Our target was an HTH cro/C1-type domain-containing protein, or possibly one domain of it. The site combined a loop near the start of the chain with a helical surface where aromatic and aliphatic side chains lay among acidic ones.

The target sequence: MAIKTERWDAAEFLNDEEDIRLYLEAAFEDGEPAIIRAALNDVARARGMTALAKETGLSREALYKALGENGNPTLDTLVKLTRALGVRLSIAA

The binder was a nanobody, and it began as: QVQLQESGGGLVQAGGSLRLSCTTSGRTISIPLVSWFRQAPGEEREFVGAIIRSGKSTDYADSVKGRFTISRDNAKNTFYLQMNSLKTEDTAVYYCAAARGFSSLSEESFDYWGQGTQVTVSS

In silico complex, binder last:
């Protein structure tokens, strides 16, 4: 059993925009909503939930709920969030 | 579906070096986190080290820091574990593992596992 999980914080490994983009790219390519939400949550925490809430116009509580384990963000929330994170959604063939 | 296959295991004398490889197939794109684990006979599987997709960040178990180095070549879909200054206590089956995200490093977080390759370090 790996014993590092209780103090592990993925946000510590999201040190620059390239790592953020690569992490989100992998999550969206995977396509599972839980994987996407977890990656968005990790990136949002790395960027700062308070700053992100301000930029998106959402409350911090709304962001935590939307990106939490059982969250189901609206399309509007997803678009605002990805724009604030400096990425754009597109469709690959 | 990602399939992992380790290679490069074998018998080596203490103080020696060995390089393990882990090749991925089935999925041709990114894996955000890869890790090496090992399991000695009668012991629980233990974390050895991990590397994120860009290669810029790594983490290692204290028992291998300074002796083992993880690297990845994303163009070849291959990951490596360079093991130097090997000790008899490094004898184990070594597994590569891949995670779909890195919110945690628990064994349960790794979705894909290789079959393992034996490393035996003799005195």
């Amino acid at each position: 059993m790996a014993i590092k999980t209780e103090r592990w914080d993925a946000a510590e490994f999201l040190n620059d925009e390239e790592d953020i983009r690569l992490y989100l790219e992998a999550a969206f390519e995977d396509g599972e909503p839980a994987i996407i939400r977890a990656a968005l949550n990790d990136v949002a925490r790395a960027r700062g939930m308070t700053a992100l809430a301000k930029e998106t116009g959402l409350s911090r509580e709304a962001l935590y709920k939307a990106l939490g384990e059982n969250g189901n963000p609206t399309l509007d929330t997803l678009v605002k969030l990805t724009r604030a994170l400096g990425v754009r959604l597109s469709i690959a063939a | 579906q990602v399939q992992l296959q380790e290679s490069g295991g074998g018998l080596v004398q203490a103080g020696g070096s060995l390089r393990l490889s882990c090749t991925t197939s089935g999925r041709t794109i990114s894996i955000p986190l890869v890790s090496w684990f090992r399991q000695a006979p009668g012991e629980e599987r233990e974390f050895v080290g991990a590397i994120i997709r860009s290669g810029k960040s790594t983490d290692y178990a204290d028992s291998v820091k300074g002796r083992f180095t993880i690297s990845r070549d994303n163009a070849k879909n291959t990951f490596y574990l360079q093991m130097n200054s090997l000790k008899t206590e490094d004898t184990a089956v070594y597994y590569c593992a891949a995670a779909r995200g890195f919110s945690s490093l628990s064994e349960e977080s790794f979705d894909y596992w290789g079959q393992g390759t034996q490393v035996t370090v003799s005195s």

Numbering is sequential along each chain and follows no antibody scheme. Every structure and effect on binding here was a computed prediction, plausible perhaps, but never measured. Each variant was made from, and compared with, the best design so far.

## Variant 1: positions 27 and 53

We began with R to G at position 27 in CDR1 and R to S at position 53 in CDR2. Binder R27 grazed target E29, while R53 formed a salt bridge with target E25, lay against L22 and hydrogen-bonded to its backbone. Predicted affinity was lower. G27 made no lasting contact and S53 only brushed L22. Losing the R53 interactions probably hurt, though the substitutions were not separated.

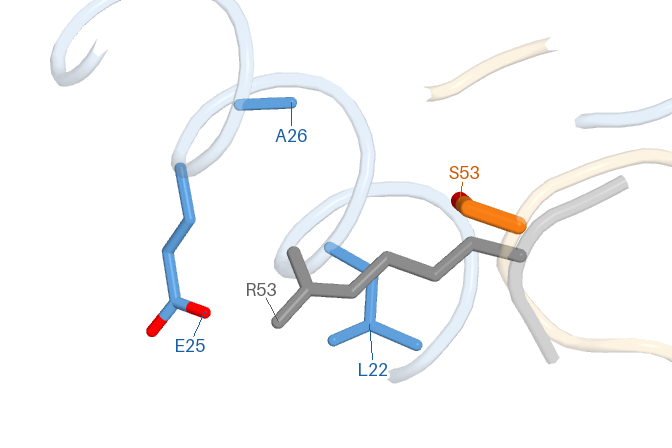
R to S at position 53 beside target L22, E25 and A26, with the old side chain gray, the new one orange and target residues blue. Dashes in these pictures mark polar contacts in a single prediction; the description keeps to bonds found in a majority of the models.

## Variant 2: positions 103 and 107

In CDR3 came S to H at position 103 and E to W at position 107. The serine had hydrogen-bonded to target D42, and the glutamate hardly reached M1. This variant ranked lower. The histidine skimmed target W8 and D42, the tryptophan found no stable partner, and binder F102 lost its backbone hydrogen bond to W8, suggesting a less well seated loop.

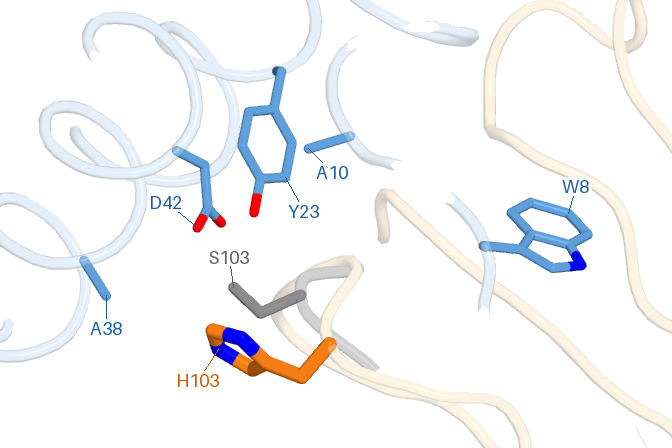
S to H at position 103, near target W8, A38 and D42.

## Variant 3: position 103

Next, S to L at position 103 replaced that partner of target D42 on its own. The design was predicted to bind far worse. No reliable pose emerged, so contacts could not tell us why.

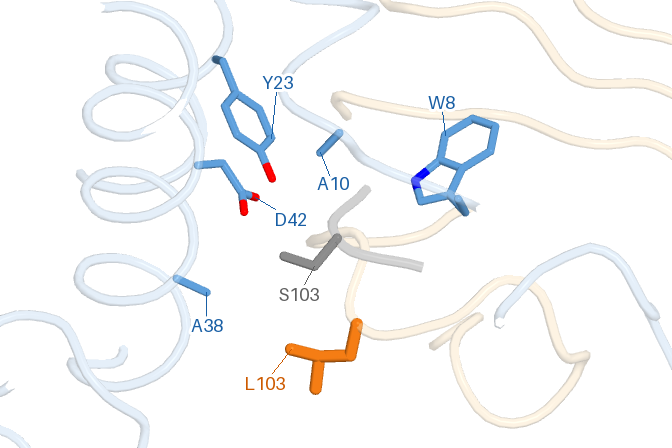
S to L at position 103, overlaid on the earlier design's pose, near target W8 and D42.

## Variant 4: positions 101 and 103

S to L at position 103 returned with G to S at position 101, where glycine lightly touched target Y23. The calculation strongly disfavored the pair. S101 grazed target Y23 and A38, and L103 grazed W8. The leucine seemed to give up the D42 bond for little in return.

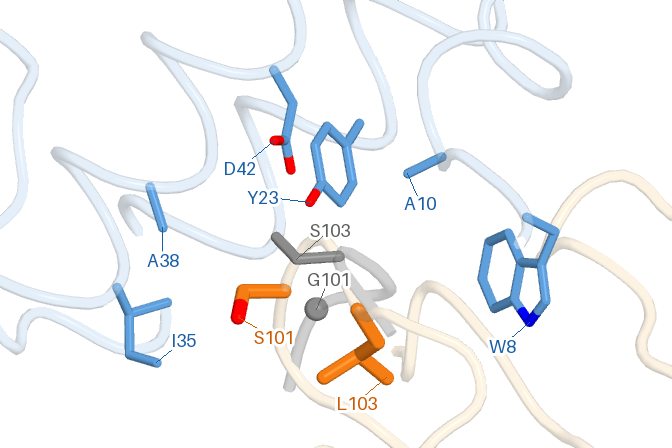
S to L at position 103 and G to S at position 101, with target W8, Y23, A38 and D42.

## Variant 5: positions 52 and 57

CDR2 received I to N at position 52 and S to R at position 57. The isoleucine had skimmed target F13 and D19, and the serine rested on F13. A weaker binder was expected. N52 hydrogen-bonded to D19 and R57 stayed on F13, while binder F47 left target K4. These contacts offered no clear explanation.

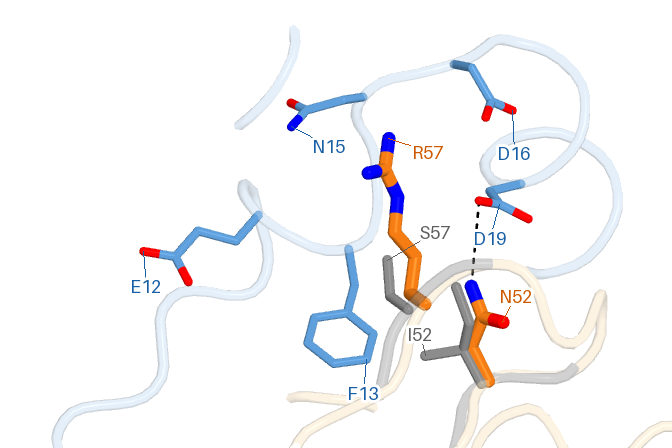
S to R at position 57 and I to N at position 52, with target F13 and D19.

## Variant 6: positions 58 and 105

Then came T to E at position 58, at the edge of target F13, and L to W at position 105, which lay against target W8. Predicted affinity was lower. E58 stayed peripheral and W105 covered target R7 and W8, but binder R53 and F102 lost their hydrogen bonds to L22 and W8, respectively. The added bulk may have shifted the fit.

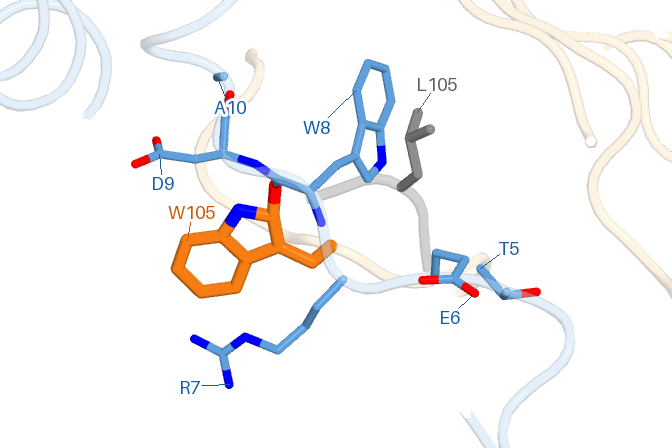
L to W at position 105, along target E6, R7 and W8.

## Variant 7: position 102

F to W at position 102 changed a CDR3 residue nestled among target W8, A10, F13, L14 and Y23. It ranked far lower. The complex could not be modelled with confidence; plausibly the larger ring did not fit this pocket.

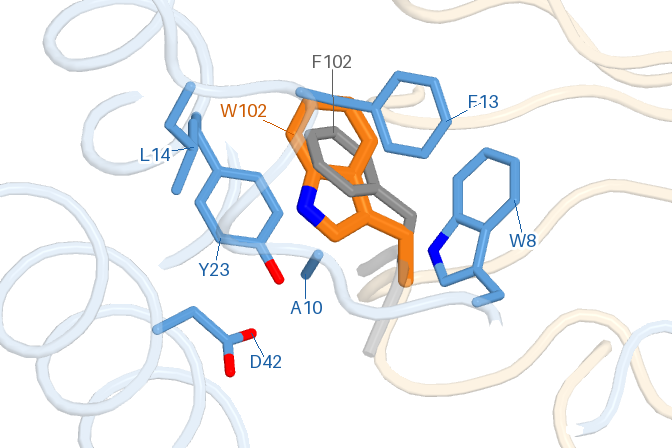
F to W at position 102, among target W8, F13, L14 and Y23.

## Variant 8: positions 102, 103 and 105

This variant combined F to L at position 102, S to W at position 103 and L to R at position 105. The old residues had, respectively, filled that pocket, bonded to target D42 and leaned on W8. It was predicted to bind better and became the best design so far.

L102 sat against target F13, L14 and Y23, and W103 reached I35 and A38. The backbones of W103 and R105 now hydrogen-bonded to those of target W8 and E6. That strand-like pairing may have anchored CDR3, although no single substitution could take the credit.

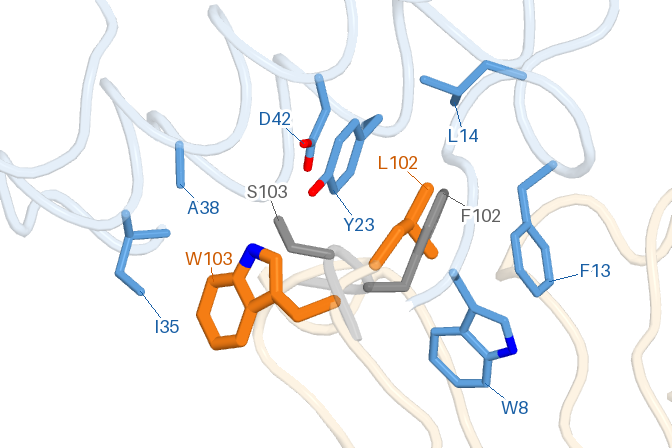
F to L at position 102 and S to W at position 103, with target W8, F13, Y23, I35 and A38.

## Variant 9: position 33

In CDR1, L to V at position 33 shortened a side chain resting on target W8 and F13. Predicted affinity was much lower. There was no trustworthy pose, but valine may have been too short to reach both rings.

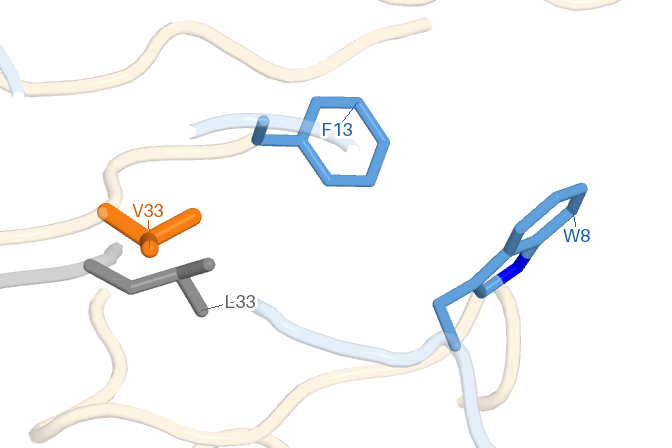
L to V at position 33, beside target W8 and F13.

## Variant 10: positions 29 and 101

I to S at position 29 came with G to L at position 101. The isoleucine had lain against target E29, and the glycine scarcely met Y23. The calculation favored the pair, and both were carried forward. S29 touched the target only lightly, whereas L101 settled onto target I35, A38 and A39. Covering that hydrophobic patch was the likelier source of the gain.

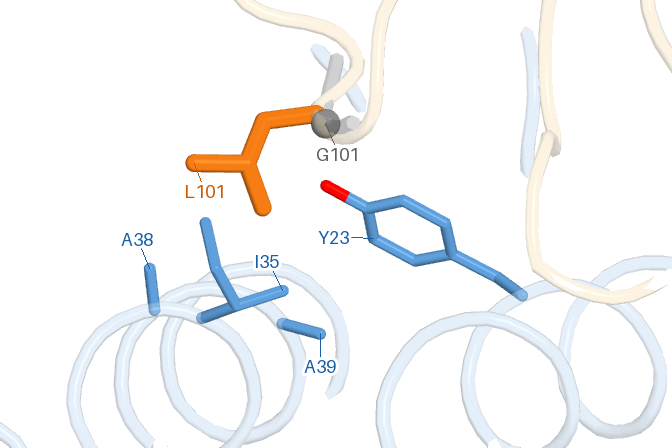
G to L at position 101, with target Y23, I35, A38 and A39.

## Variant 11: positions 33 and 53

Next were L to Y at position 33, against target W8 and F13, and R to S at position 53, against L22 and E25. The result was expected to be a much weaker binder. Y33 kept only W8, S53 kept only L22, and binder L102 lost F13. Poorer packing, the missing E25 salt bridge, or both could have been responsible.

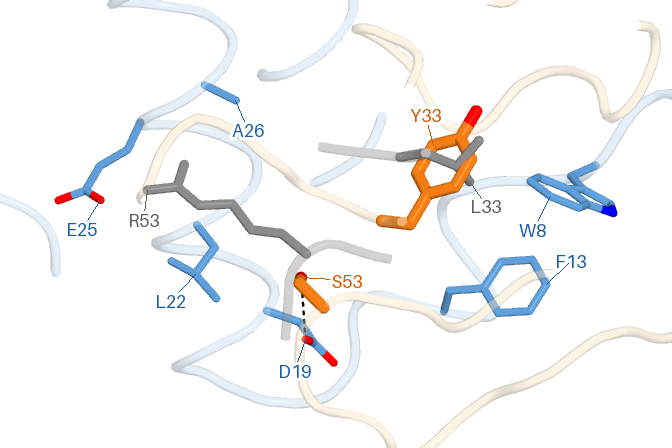
R to S at position 53 and L to Y at position 33, with target W8, F13, L22 and E25.

## Variant 12: positions 32 and 104

P to V at position 32 accompanied S to V at position 104. The proline had sat on target Y23 and A26, the serine on R7. This design ranked far lower. V32 retained just Y23, V104 moved to target W8, and binder L33 and R53 lost F13 and E25, respectively. The disturbance apparently spread across the interface.

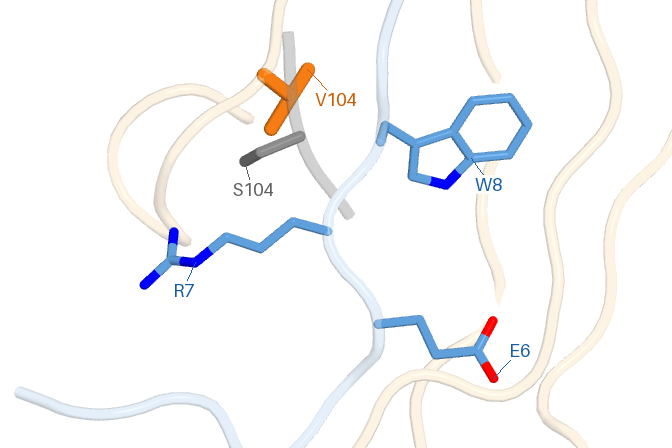
S to V at position 104, beside target E6, R7 and W8.

## Variant 13: positions 57 and 59

Here we had S to E at position 57, next to target F13, and D to Y at position 59, which touched and hydrogen-bonded to W8. Binding was predicted to be far worse. E57 stayed on F13, and Y59 lay on W8 but bonded to target E6. Binder L33 and A50 lost their packing, perhaps crowded out by the larger residues.

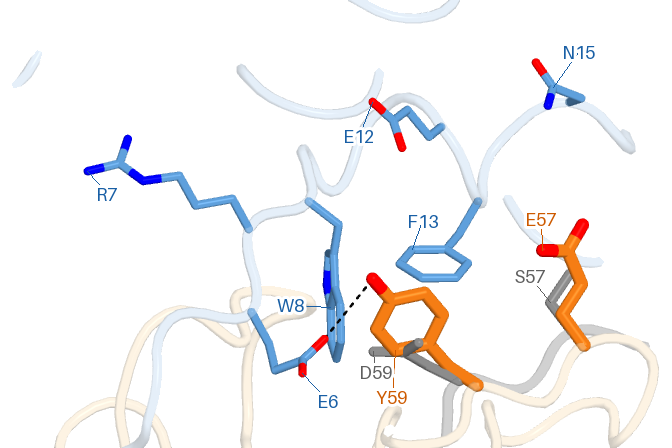
D to Y at position 59 and S to E at position 57, with target E6, W8 and F13.

## Variant 14: position 103

W to E at position 103 replaced a residue that by then touched target A38, hydrogen-bonded to D42 and paired with the W8 backbone. Predicted affinity was higher, making this the best design so far. E103 kept only the backbone pairing, while binder L102 gained target A10. The contacts did not readily explain the gain, though shedding the large ring may have let the loop settle.

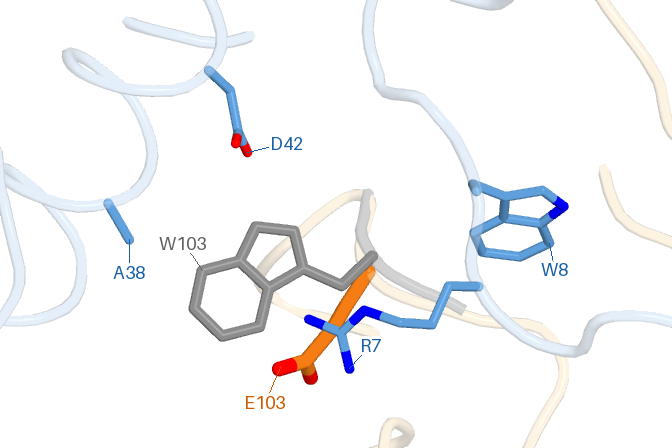
W to E at position 103, near target R7, W8, A38 and D42.

## Variant 15: position 105

R to L at position 105 restored the starting residue. The arginine had paired with the backbone of target E6 and lain against W8 and K4, despite the lysine's like charge. The reversal was heavily disfavored by the calculation. L105 held only W8, suggesting that arginine's long side chain helped keep CDR3 aligned with the target loop.

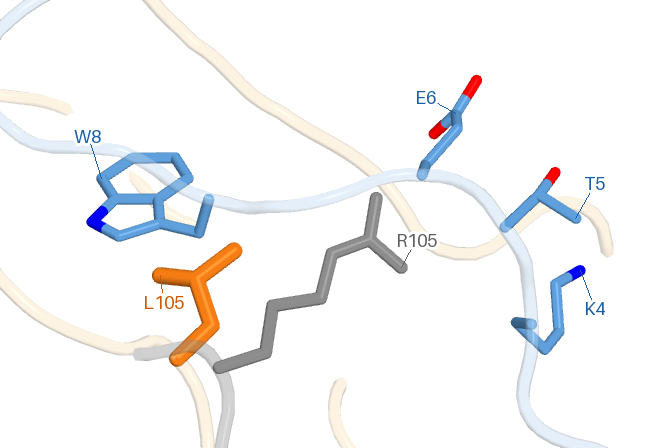
R to L at position 105, beside target K4, E6 and W8.

## Variant 16: position 32

P to W at position 32 enlarged the residue facing target Y23 and A26. It was predicted to bind much worse. The tryptophan spread over target L14, D19, L22 and Y23, but left A26, and binder L33 lost F13. The ring may have wedged neighboring surfaces apart.

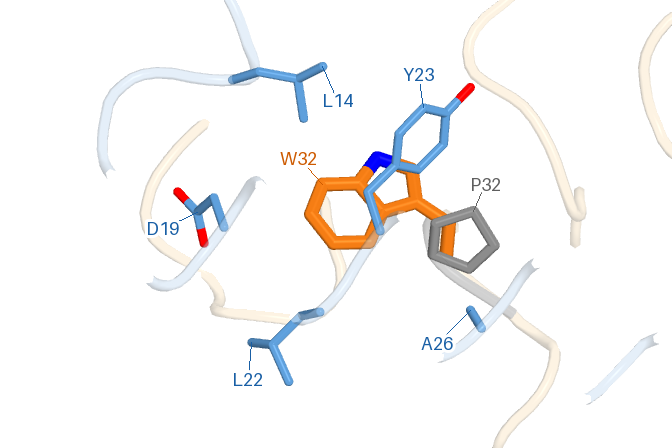
P to W at position 32, among target L14, D19, L22, Y23 and A26.

## Variant 17: positions 52, 54 and 57

CDR2 took I to W at position 52, S to T at position 54 and S to W at position 57. I52 had contacted target F13 and D19, S54 bonded to D19, and S57 touched F13 and bonded to N15. The variant ranked lower. Both tryptophans met aromatic partners and W52 bonded to D19, but the serines' hydrogen bonds vanished and CDR1 lost packing, possibly through crowding.

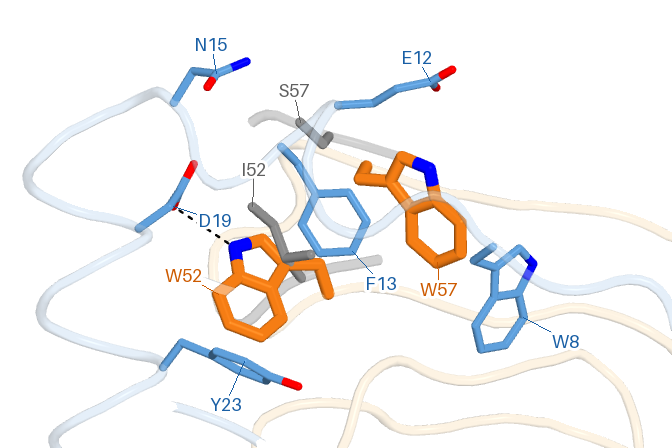
I to W at position 52 and S to W at position 57, with target W8, F13, D19 and Y23.

## Variant 18: positions 30 and 31

S to I at position 30, against target E29 and D30, was paired with I to Y at position 31, which grazed A26. A weaker binder was expected. I30 kept the same partners and Y31 found no consistent one, leaving the cause unclear.

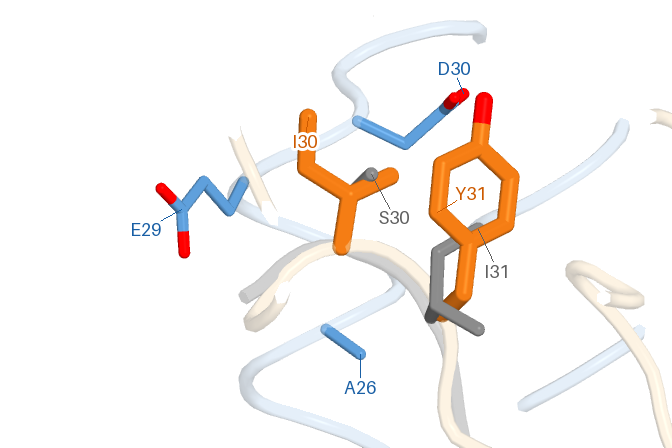
S to I at position 30 and I to Y at position 31, near target A26, E29 and D30.

## Variant 19: positions 32, 101 and 102

This variant joined P to A at position 32, L to I at position 101 and L to F at position 102. The proline had touched target Y23 and A26, L101 the I35 patch, and L102 the pocket around F13. Predicted affinity was about unchanged, and the substitutions were not kept. A32 lost A26, I101 traded target A39 for Y23, and F102 matched leucine's contacts. Each may have been tolerated, or their effects may have cancelled.

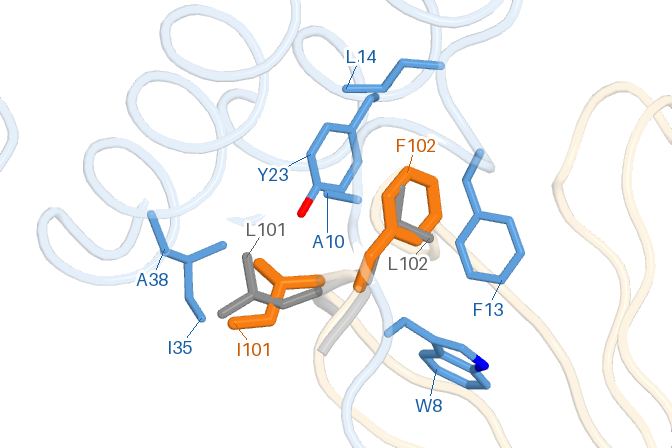
L to F at position 102 and L to I at position 101, with target F13, L14, Y23, I35 and A38.

## What the predictions favored

The best design overall was variant 14, which ranked far higher than the start and had a confidently predicted interface. It carried I to S at position 29, G to L at position 101, F to L at position 102, S to E at position 103 and L to R at position 105.

Its sequence: QVQLQESGGGLVQAGGSLRLSCTTSGRTSSIPLVSWFRQAPGEEREFVGAIIRSGKSTDYADSVKGRFTISRDNAKNTFYLQMNSLKTEDTAVYYCAAARLLESRSEESFDYWGQGTQVTVSS

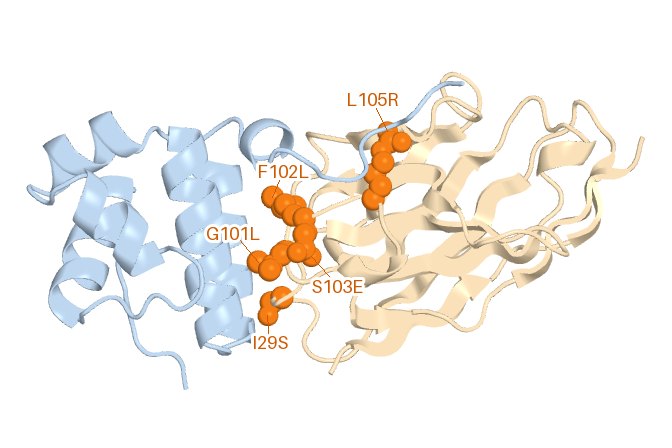
The whole final complex, with the target pale blue, the binder pale orange and side chains that differ from the start as orange spheres.

So what did this target want? The predictions favored a CDR3 that covered hydrophobic surface while pairing its backbone with target E6 and W8. That meant an aliphatic residue at binder position 101, leucine or phenylalanine at 102, and arginine at 105. At 103, glutamate outranked tryptophan while keeping the backbone pairing, and a bond to target D42 was dispensable.

Elsewhere, the calculation favored a compact residue at binder position 32, leucine at 33 spanning target W8 and F13, and aspartate at 59 beside W8. Binder R53, K56 and R100 met the target's acidic residues, and serines at 54 and 57 supplied hydrogen bonds, though these were never tested singly.

The predictions argued against tryptophan at 32 or 102, valine at 33, leucine at 103 in the starting loop, a return to leucine at 105, and combinations that removed R53 or added bulk to CDR2. Larger side chains often made new contacts, yet generally ranked lower when the fit around target W8 and F13 suffered.